# Side-chain recognition between a minibinder and very short patch repair endonuclease

The target is very short patch repair endonuclease from Pseudomonadota: MTDVHSKPVRRKNMKAVRAKNTKPELLVRKLLHGAGYRYRLHVKNLPGTPDIVLPKYKVVIFVHGCFWHMHDCALFRLPATRTDWWRQKLTENRLRSEAAEDFLRELGWRVVIVWECSLKGQAKLEPGDVLDKFTSWLSGSTSFLEIPESKFSSLI

The starting design is a 92-residue minibinder: MSEKEKFLEVIKKILDKIFDSMKKSIIKKALEKAERFEKAKKEGKTEDVIKEIEKLKKESKNNKEDRFIYLLLVYTFLYGVKEVREELKKLQ

Structure prediction before any mutation:
């Protein structure tokens, strides 16, 4: 039985709590299940450890917290204290997350980001709309989807 | 497997998609840039390094070699160059 009070176990527990079983993540899983999609969780050998994996379609889904990933939306505001420290910390986290997304695409995976702000807050979408955006995108051929769509996305 | 190890395995797979005649040149170019980036980060120029990585990300969309260089620089930013240098030298 591992020592749950050791520093490595504590870090794993903090990461699992923040990356696992968030309310937005549970909602996305419910939408997928209700639509008949089969998915897997915690596929350990994938970069970034995607929250949800649909192997049939070679799709991974990240359900991103808007603060931790510096999303350009109403749910993110850079803290007013220790601002430079937070900017660096969050920027490095965003770079790590974007790297994982890019590594997955190089492996041939299609990547979906569901932002927290699409599921709660003033700009939230209806859950059915989130599912419809995903299902419609799945029938196409592009390898990257954000929900909601980026306001500044270049139409590449 | 750790995130570091997963990223390293993807870097090696991407290199396998590059023609053999170009591998040694691309590895040499990529490692030279990675060493420079690691030095700049240690000198406190982290914001400059991040900006250059983001610029290369945009410029590399349609070029396999630039994609490899971009991903290697991100790896180096996160984990340093030591282990990836050792792994890539085995392929030269």
């Amino acid at each position: 039985m591992t020592d749950v009070h050791s520093k490595p176990v504590r870090r794993k527990n903090m990461k699992a709590v923040r990356a696992k079983n968030t309310k937005p993540e549970l909602l996305v899983r419910k939408l997928l299940h209700g639509a008949g999609y089969r998915y897997r969780l915690h596929v350990k050998n994938l970069p970034g450890t995607p929250d949800i994996v649909l192997p049939k379609y070679k799709v991974v889904i990240f359900v991103h917290g808007c603060f931790w990933h510096m999303h350009d939306c109403a749910l993110f505001r850079l803290p007013a204290t220790r601002t430079d420290w937070w900017r660096q910390k969050l920027t490095e986290n965003r770079l790590r997350s974007e790297a994982a997304e890019d590594f997955l695409r190089e492996l041939g995976w299609r990547v979906v980001i569901v932002w927290e702000c699409s599921l709660k807050g003033q700009a939230k979408l209806e859950p059915g709309d989130v599912l419809d955006k995903f299902t419609s995108w799945l029938s196409g051929s592009t390898s990257f989807l954000e929900i909601p769509e980026s306001k500044f996305s270049s139409l590449i | 497997m750790s995130e570091k190890e997963k990223f390293l395995e993807v870097i090696k797979k991407i290199l396998d998609k590059i023609f053999d005649s170009m591998k040694k040149s691309i590895i040499k170019k990529a490692l030279e840039k990675a060493e420079r980036f690691e030095k700049a980060k240690k000198e406190g120029k982290t914001e400059d390094v991040i900006k250059e990585i983001e610029k290369l990300k945009k410029e590399s969309k349609n070029n396999k070699e630039d994609r490899f260089i971009y991903l290697l620089l991100v790896y180096t930013f996160l984990y340093g160059v030591k282990e990836v240098r050792e792994e890539l030298k085995k392929l030269q």

The site centres on a helical stretch of the target, from Arg87 to Leu107, and a neighbouring loop, Asn45 to Thr49. It offers nonpolar surface at Pro47, Leu95, Ala99, Ala100 and Phe103, acidic groups at Glu98, Glu101, Asp102 and Glu106, and positive charge at Arg94 and Arg96. Binder helix 1 spans the loop and the region around target Phe103, while helices 3 and 4 meet the helical stretch.

All structures and binding effects described here are computed, not measured.

## 1. Y70A

The predicted effect of Y70A on affinity is negligible. Tyr70, in binder helix 4, rests against target Asp102 and hydrogen-bonds to it. Alanine makes no lasting contact, and binder Val74 also loses touch with target Ala99. These interactions seem dispensable, and the starting design remains the running best.

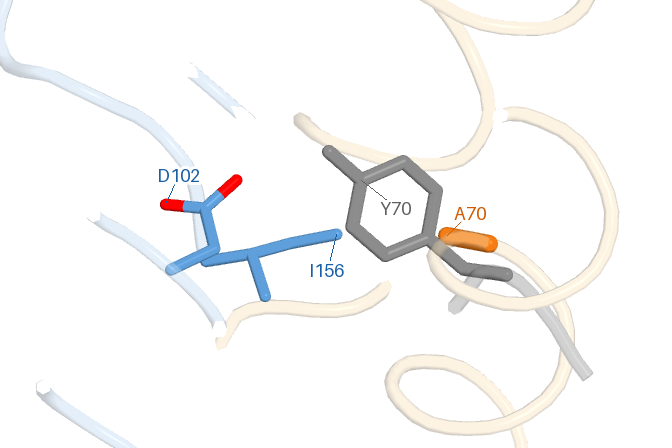
Y70A beside target Asp102 and Ile156, with the old side chain in gray, the new one in orange and target residues in blue. Each close-up shows one of several predicted models, with close polar atoms joined by dashes; the text counts only contacts that most of the models share.

## 2. Y70K

In the presence of Y70K, modelled binding appears diminished. Lysine replaces the tyrosine's contacts with a salt bridge to target Asp102, but binder Lys57 loses its own bridge to that residue. Binder Val74 again leaves target Ala99. Since alanine tolerates that second loss, competition between the lysines is the likelier cause.

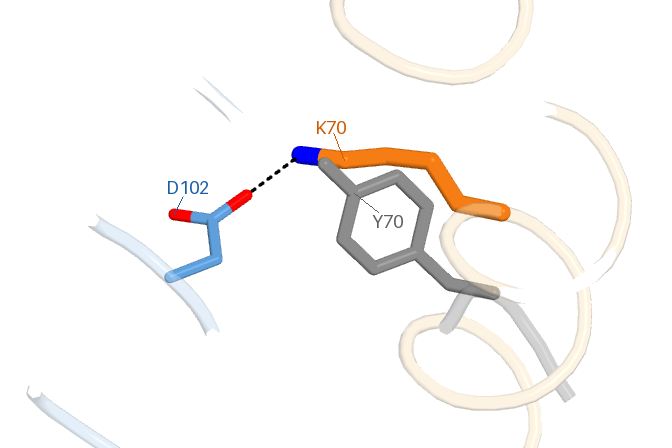
Y70K beside target Asp102.

## 3. K57R

Against the running best, the K57R mutant wins on predicted affinity. Lys57, in binder helix 3, pairs with target Glu98 and Asp102. Arginine keeps those salt bridges, lies against Glu98 and reaches Glu101, while binder Arg67 gains a bridge to target Asp102. The broad guanidinium group probably suits clustered carboxylates better than a compact ammonium group does. K57R is carried forward.

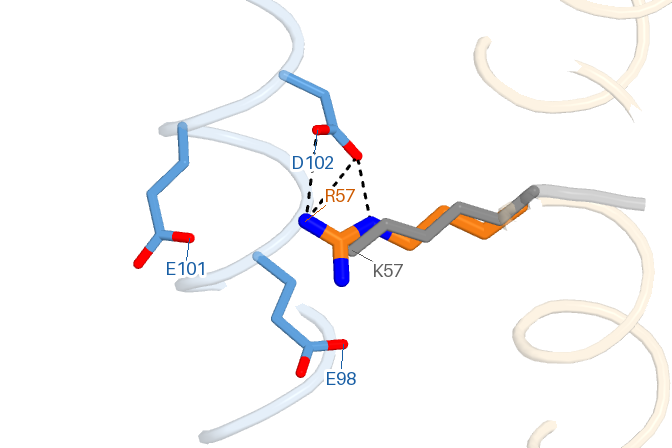
K57R with target Glu98, Glu101 and Asp102.

## 4. E54L

For E54L, binding is expected to hold. Glu54, in binder helix 3, forms a salt bridge with target Arg94. Leucine gives this up and only grazes target Leu95 and Glu98, while binder Val74 gains contact with Leu95. Either the bridge is worth little or the new packing offsets its loss. The mutation is not kept.

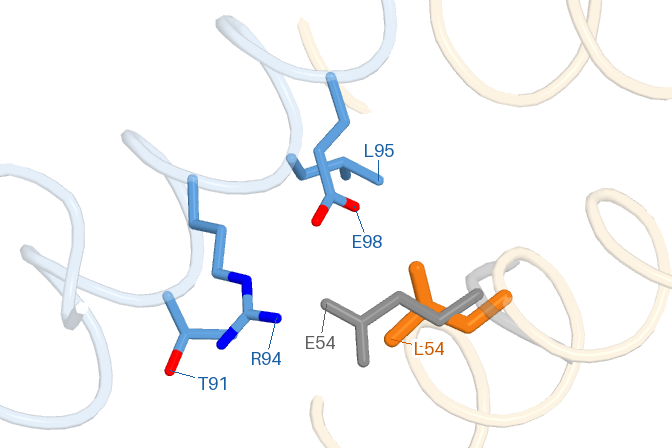
E54L with target Thr91, Arg94, Leu95 and Glu98.

## 5. E3K

The E3K mutant is predicted to bind more loosely than the running best. Glu3, in binder helix 1, hydrogen-bonds to target Thr49 and the backbone of Gly48. Lysine loses these bonds and brings its positive charge near target Arg96.

The binder shifts, and its Lys6 loses contacts along target Lys44 to Leu46. New contacts form with target Ala99, Phe103 and Glu106, but apparently cannot make up for the repulsion and the loosened grip on the loop.

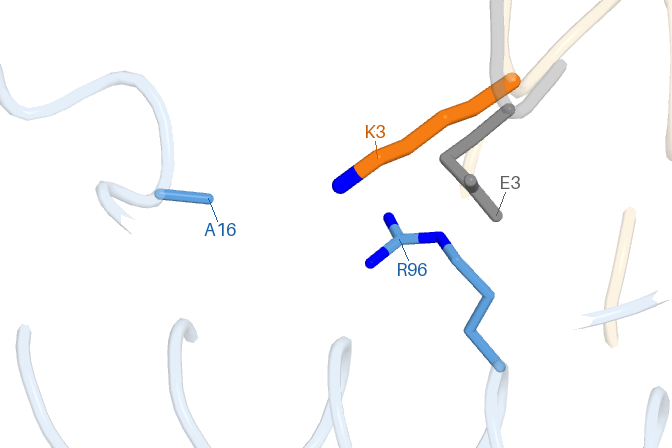
E3K with target Ala16 and Arg96, the old binder superimposed on the new pose.

## 6. R57E

On this prediction, R57E would make binding far weaker. The arginine's salt bridges to target Glu98, Glu101 and Asp102 vanish, and glutamate finds no stable partner. Binder Tyr70 and Val74 also lose their packing against target Asp102 and Ala99, respectively. Together with K57R, this suggests that the acidic cluster favors a cation here and repels an anion.

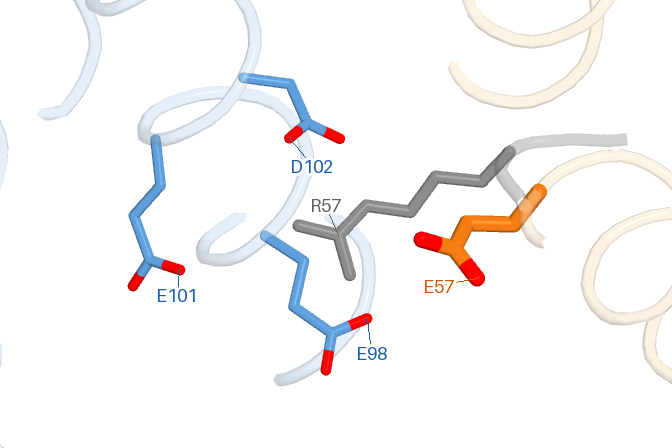
R57E with target Glu98, Glu101 and Asp102.

## 7. L78D

The computed effect of L78D on affinity is detrimental. Leu78, in binder helix 4, lies against target Arg96, and aspartate keeps that contact while adding a salt bridge. Elsewhere, binder Glu3 loses its packing against target Gly48, and binder Arg57 its bridge to target Glu101. Stripping water from a carboxylate may cost more here than the new ion pair repays.

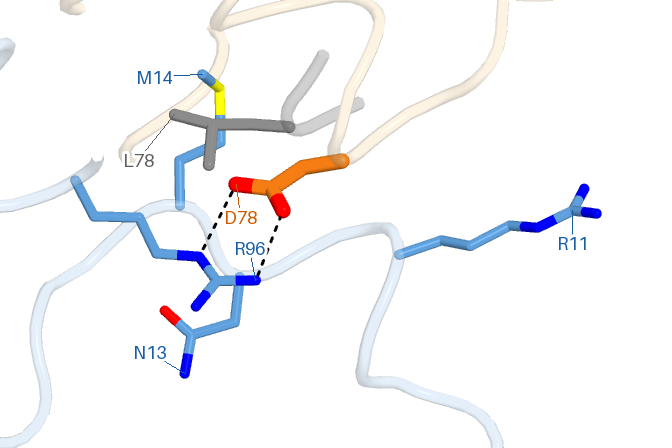
L78D with target Arg11, Asn13, Met14 and Arg96.

## 8. E54I

With E54I present, predicted binding appears unaffected. Isoleucine surrenders the salt bridge to target Arg94 and merely brushes Leu95, while binder Arg57 loses its bridge to target Glu101. As with leucine, a nonpolar side chain is tolerated without benefit, and the running best is unchanged.

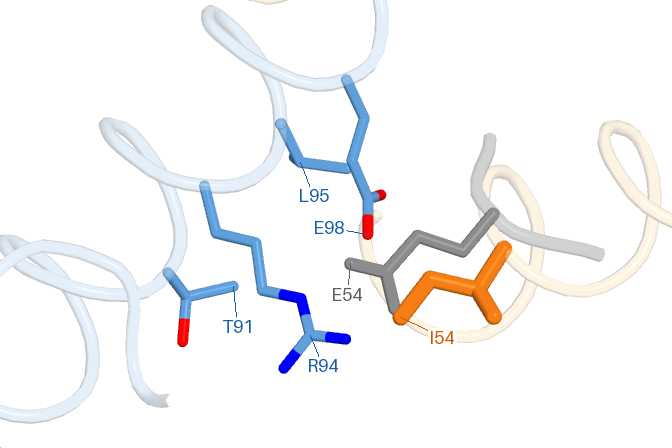
E54I with target Thr91, Arg94, Leu95 and Glu98.

## 9. Y79W

Against the running best, the Y79W mutant loses on computed affinity. Tyr79, in binder helix 4, makes only glancing contact with target Arg96, whereas tryptophan settles against Arg96 and Ala100. In helix 1, however, binder Lys6 loses a hydrogen bond to the backbone of target Lys44 and its packing against Leu46, and binder Phe7 parts from target Pro47. The larger ring seems to gain its contacts at the expense of those on the loop.

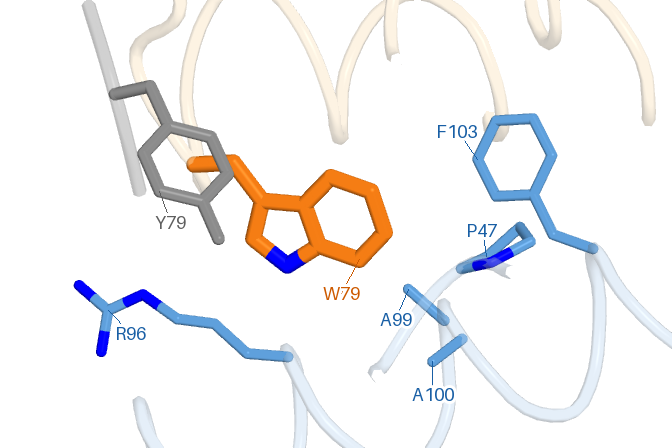
Y79W with target Pro47, Arg96, Ala99, Ala100 and Phe103, the old binder superimposed on the new pose.

## 10. E54D

For E54D, affinity is expected to rise. The shorter acid keeps the salt bridge to target Arg94, despite lying near the like charge of Glu98. Binder Val74 gains contact with target Leu95, but it does so in E54L too, without benefit. Aspartate may hold the ion pair with less loss of flexibility, although the contacts alone do not settle the cause. The running best becomes K57R+E54D.

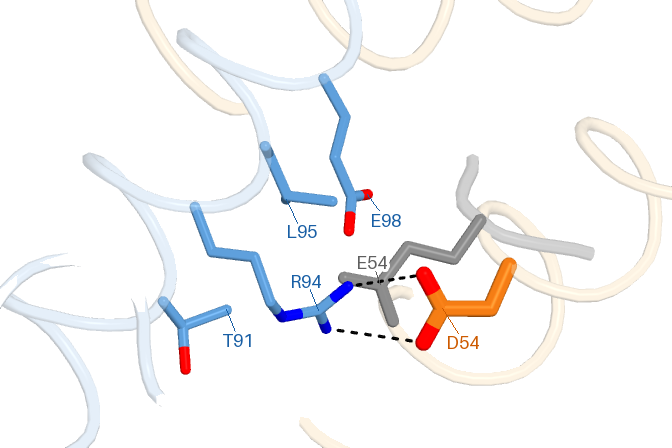
E54D with target Thr91, Arg94, Leu95 and Glu98.

## 11. K41T

The K41T mutant is modelled as a looser binder than the running best. Lys41, in binder helix 2, only skims target Glu92, and threonine has no persistent contact. So small a change does not explain the result, though long-range attraction to the acid may be lost.

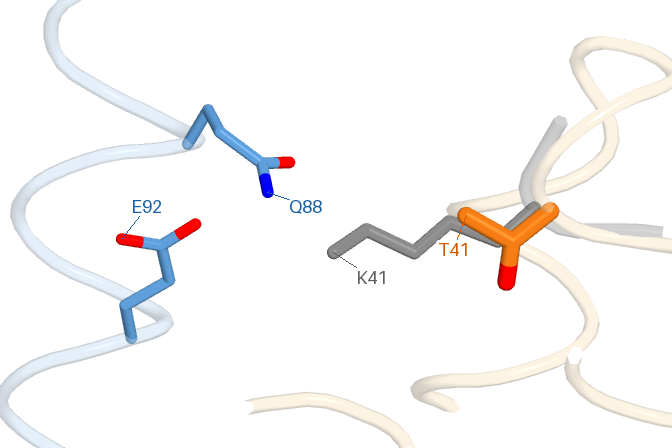
K41T with target Gln88 and Glu92.

## 12. K17A

On this prediction, K17A would weaken binding. Lys17, in binder helix 1, donates a hydrogen bond to the backbone of target Glu106, which alanine's methyl group cannot do. Binder Lys6 also loses its bond to the backbone of target Leu46. The lysine at position 17 may therefore help seat the whole helix.

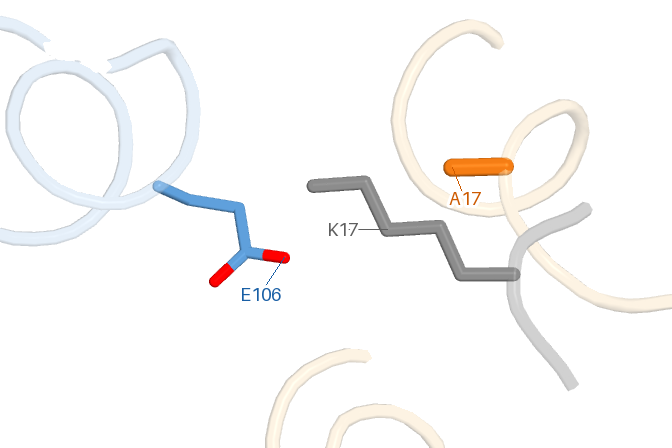
K17A beside target Glu106.

## 13. L78F

No appreciable effect on affinity is expected from L78F. Binder Leu78 now rests against target Glu92 and Arg96, and phenylalanine extends this contact to Leu95. Read alongside L78D, the result suggests that the position prefers a nonpolar side chain but gains nothing from extra bulk. Leucine stays.

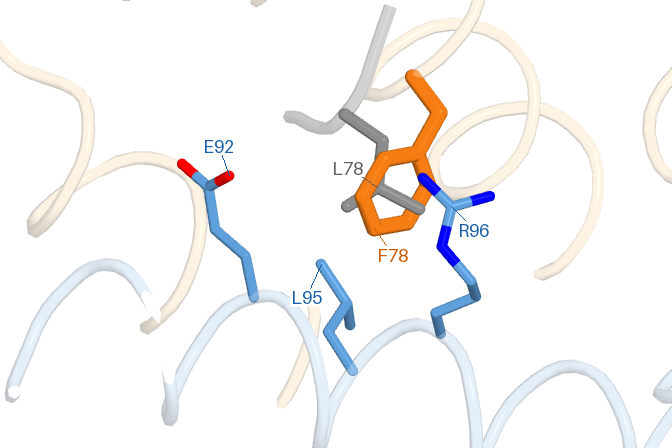
L78F with target Glu92, Leu95 and Arg96.

## 14. V10A

In the presence of V10A, modelled binding appears enhanced. Val10, in binder helix 1, touches target Phe103. Alanine preserves that contact, and binder Lys13 now lies against target Leu107. The smaller side chain plausibly lets the helix fit more snugly. V10A joins the running best.

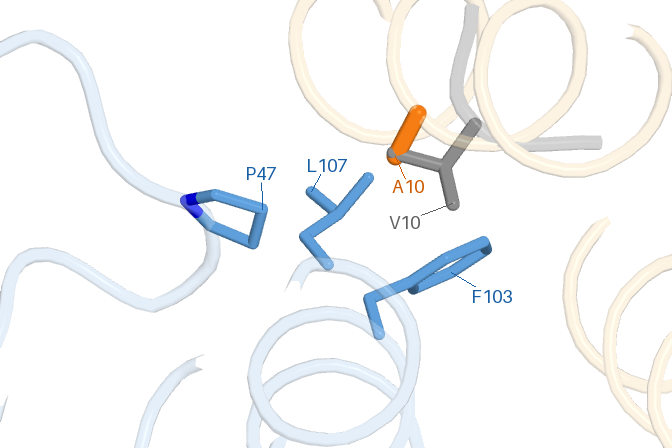
V10A with target Pro47, Phe103 and Leu107.

## 15. K13R

Against the running best, the K13R mutant roughly ties on predicted affinity. At this position in binder helix 1, lysine and arginine both lean on target Leu107. The contact probably uses the aliphatic stem common to both, with no salt bridge to reward a guanidinium group. Lysine is retained.

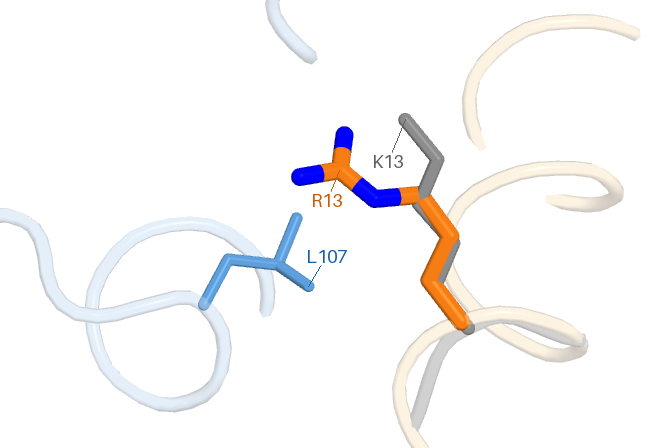
K13R beside target Leu107.

## 16. Y79E

For Y79E, affinity is expected to fall sharply. Glutamate loses the tyrosine's light contact with target Arg96 and forms no salt bridge in its place. Binder Phe7 also comes away from target Pro47 and Ala100. Both replacements of binder Tyr79 thus disturb Phe7, suggesting that the tyrosine supports the interface indirectly. The mutation is discarded.

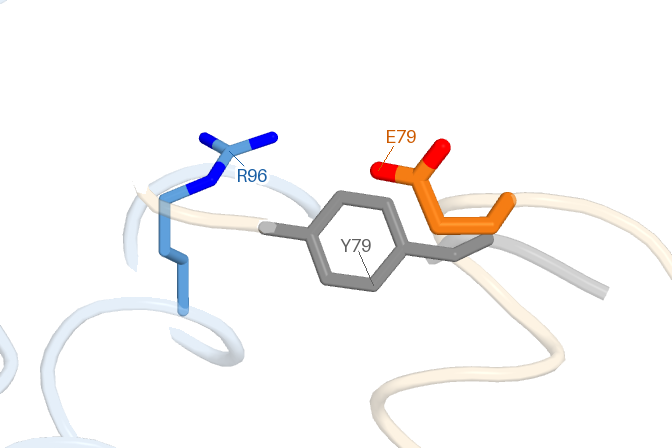
Y79E beside target Arg96.

## The resulting design

The overall best is K57R+E54D+V10A, which has a confidently modelled interface and is predicted to bind far better than the starting design.

Its sequence is: MSEKEKFLEAIKKILDKIFDSMKKSIIKKALEKAERFEKAKKEGKTEDVIKEIDKLRKESKNNKEDRFIYLLLVYTFLYGVKEVREELKKLQ

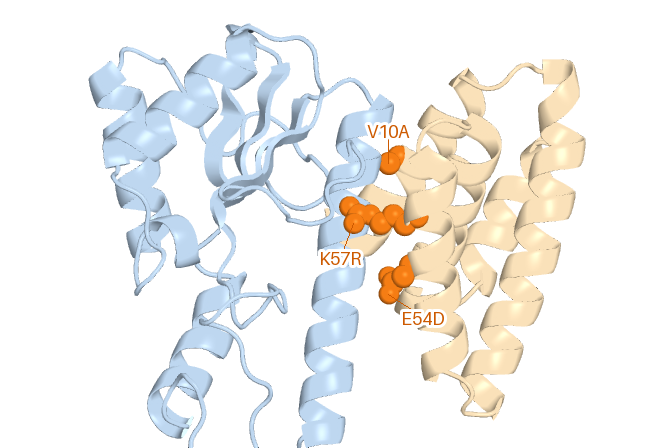
The final complex, with the target in pale blue, the binder in pale orange and the side chains of K57R+E54D+V10A as orange spheres.

## What the target wants from a binder

The predictions favor positive charge facing the target's acidic cluster, especially arginine at binder position 57. In the final design it bridges target Glu98 and Asp102, though no longer Glu101, while binder Arg67 pairs with target Asp102 and Glu106. Opposite target Arg94, aspartate is the best of the residues tried at binder position 54.

On the nonpolar surface, binder Phe7, Ile11, Ile14, Leu71, Val74 and Phe77 cover the stretch from target Leu95 to Phe103, although none is tested by mutation. Beside them, the predictions favor a small side chain at binder position 10 and a hydrophobic one at 78. They also favor keeping binder Glu3 and Lys17, which hydrogen-bond to the target backbone, along with Lys41 and Tyr79, despite their slight contacts.

The binder changes to avoid are acids at positions 57, 78 and 79, lysine at 3 or 70, and tryptophan at 79. Several of these add a salt bridge or packing contact yet lower predicted affinity, so each new contact is best weighed against those it displaces.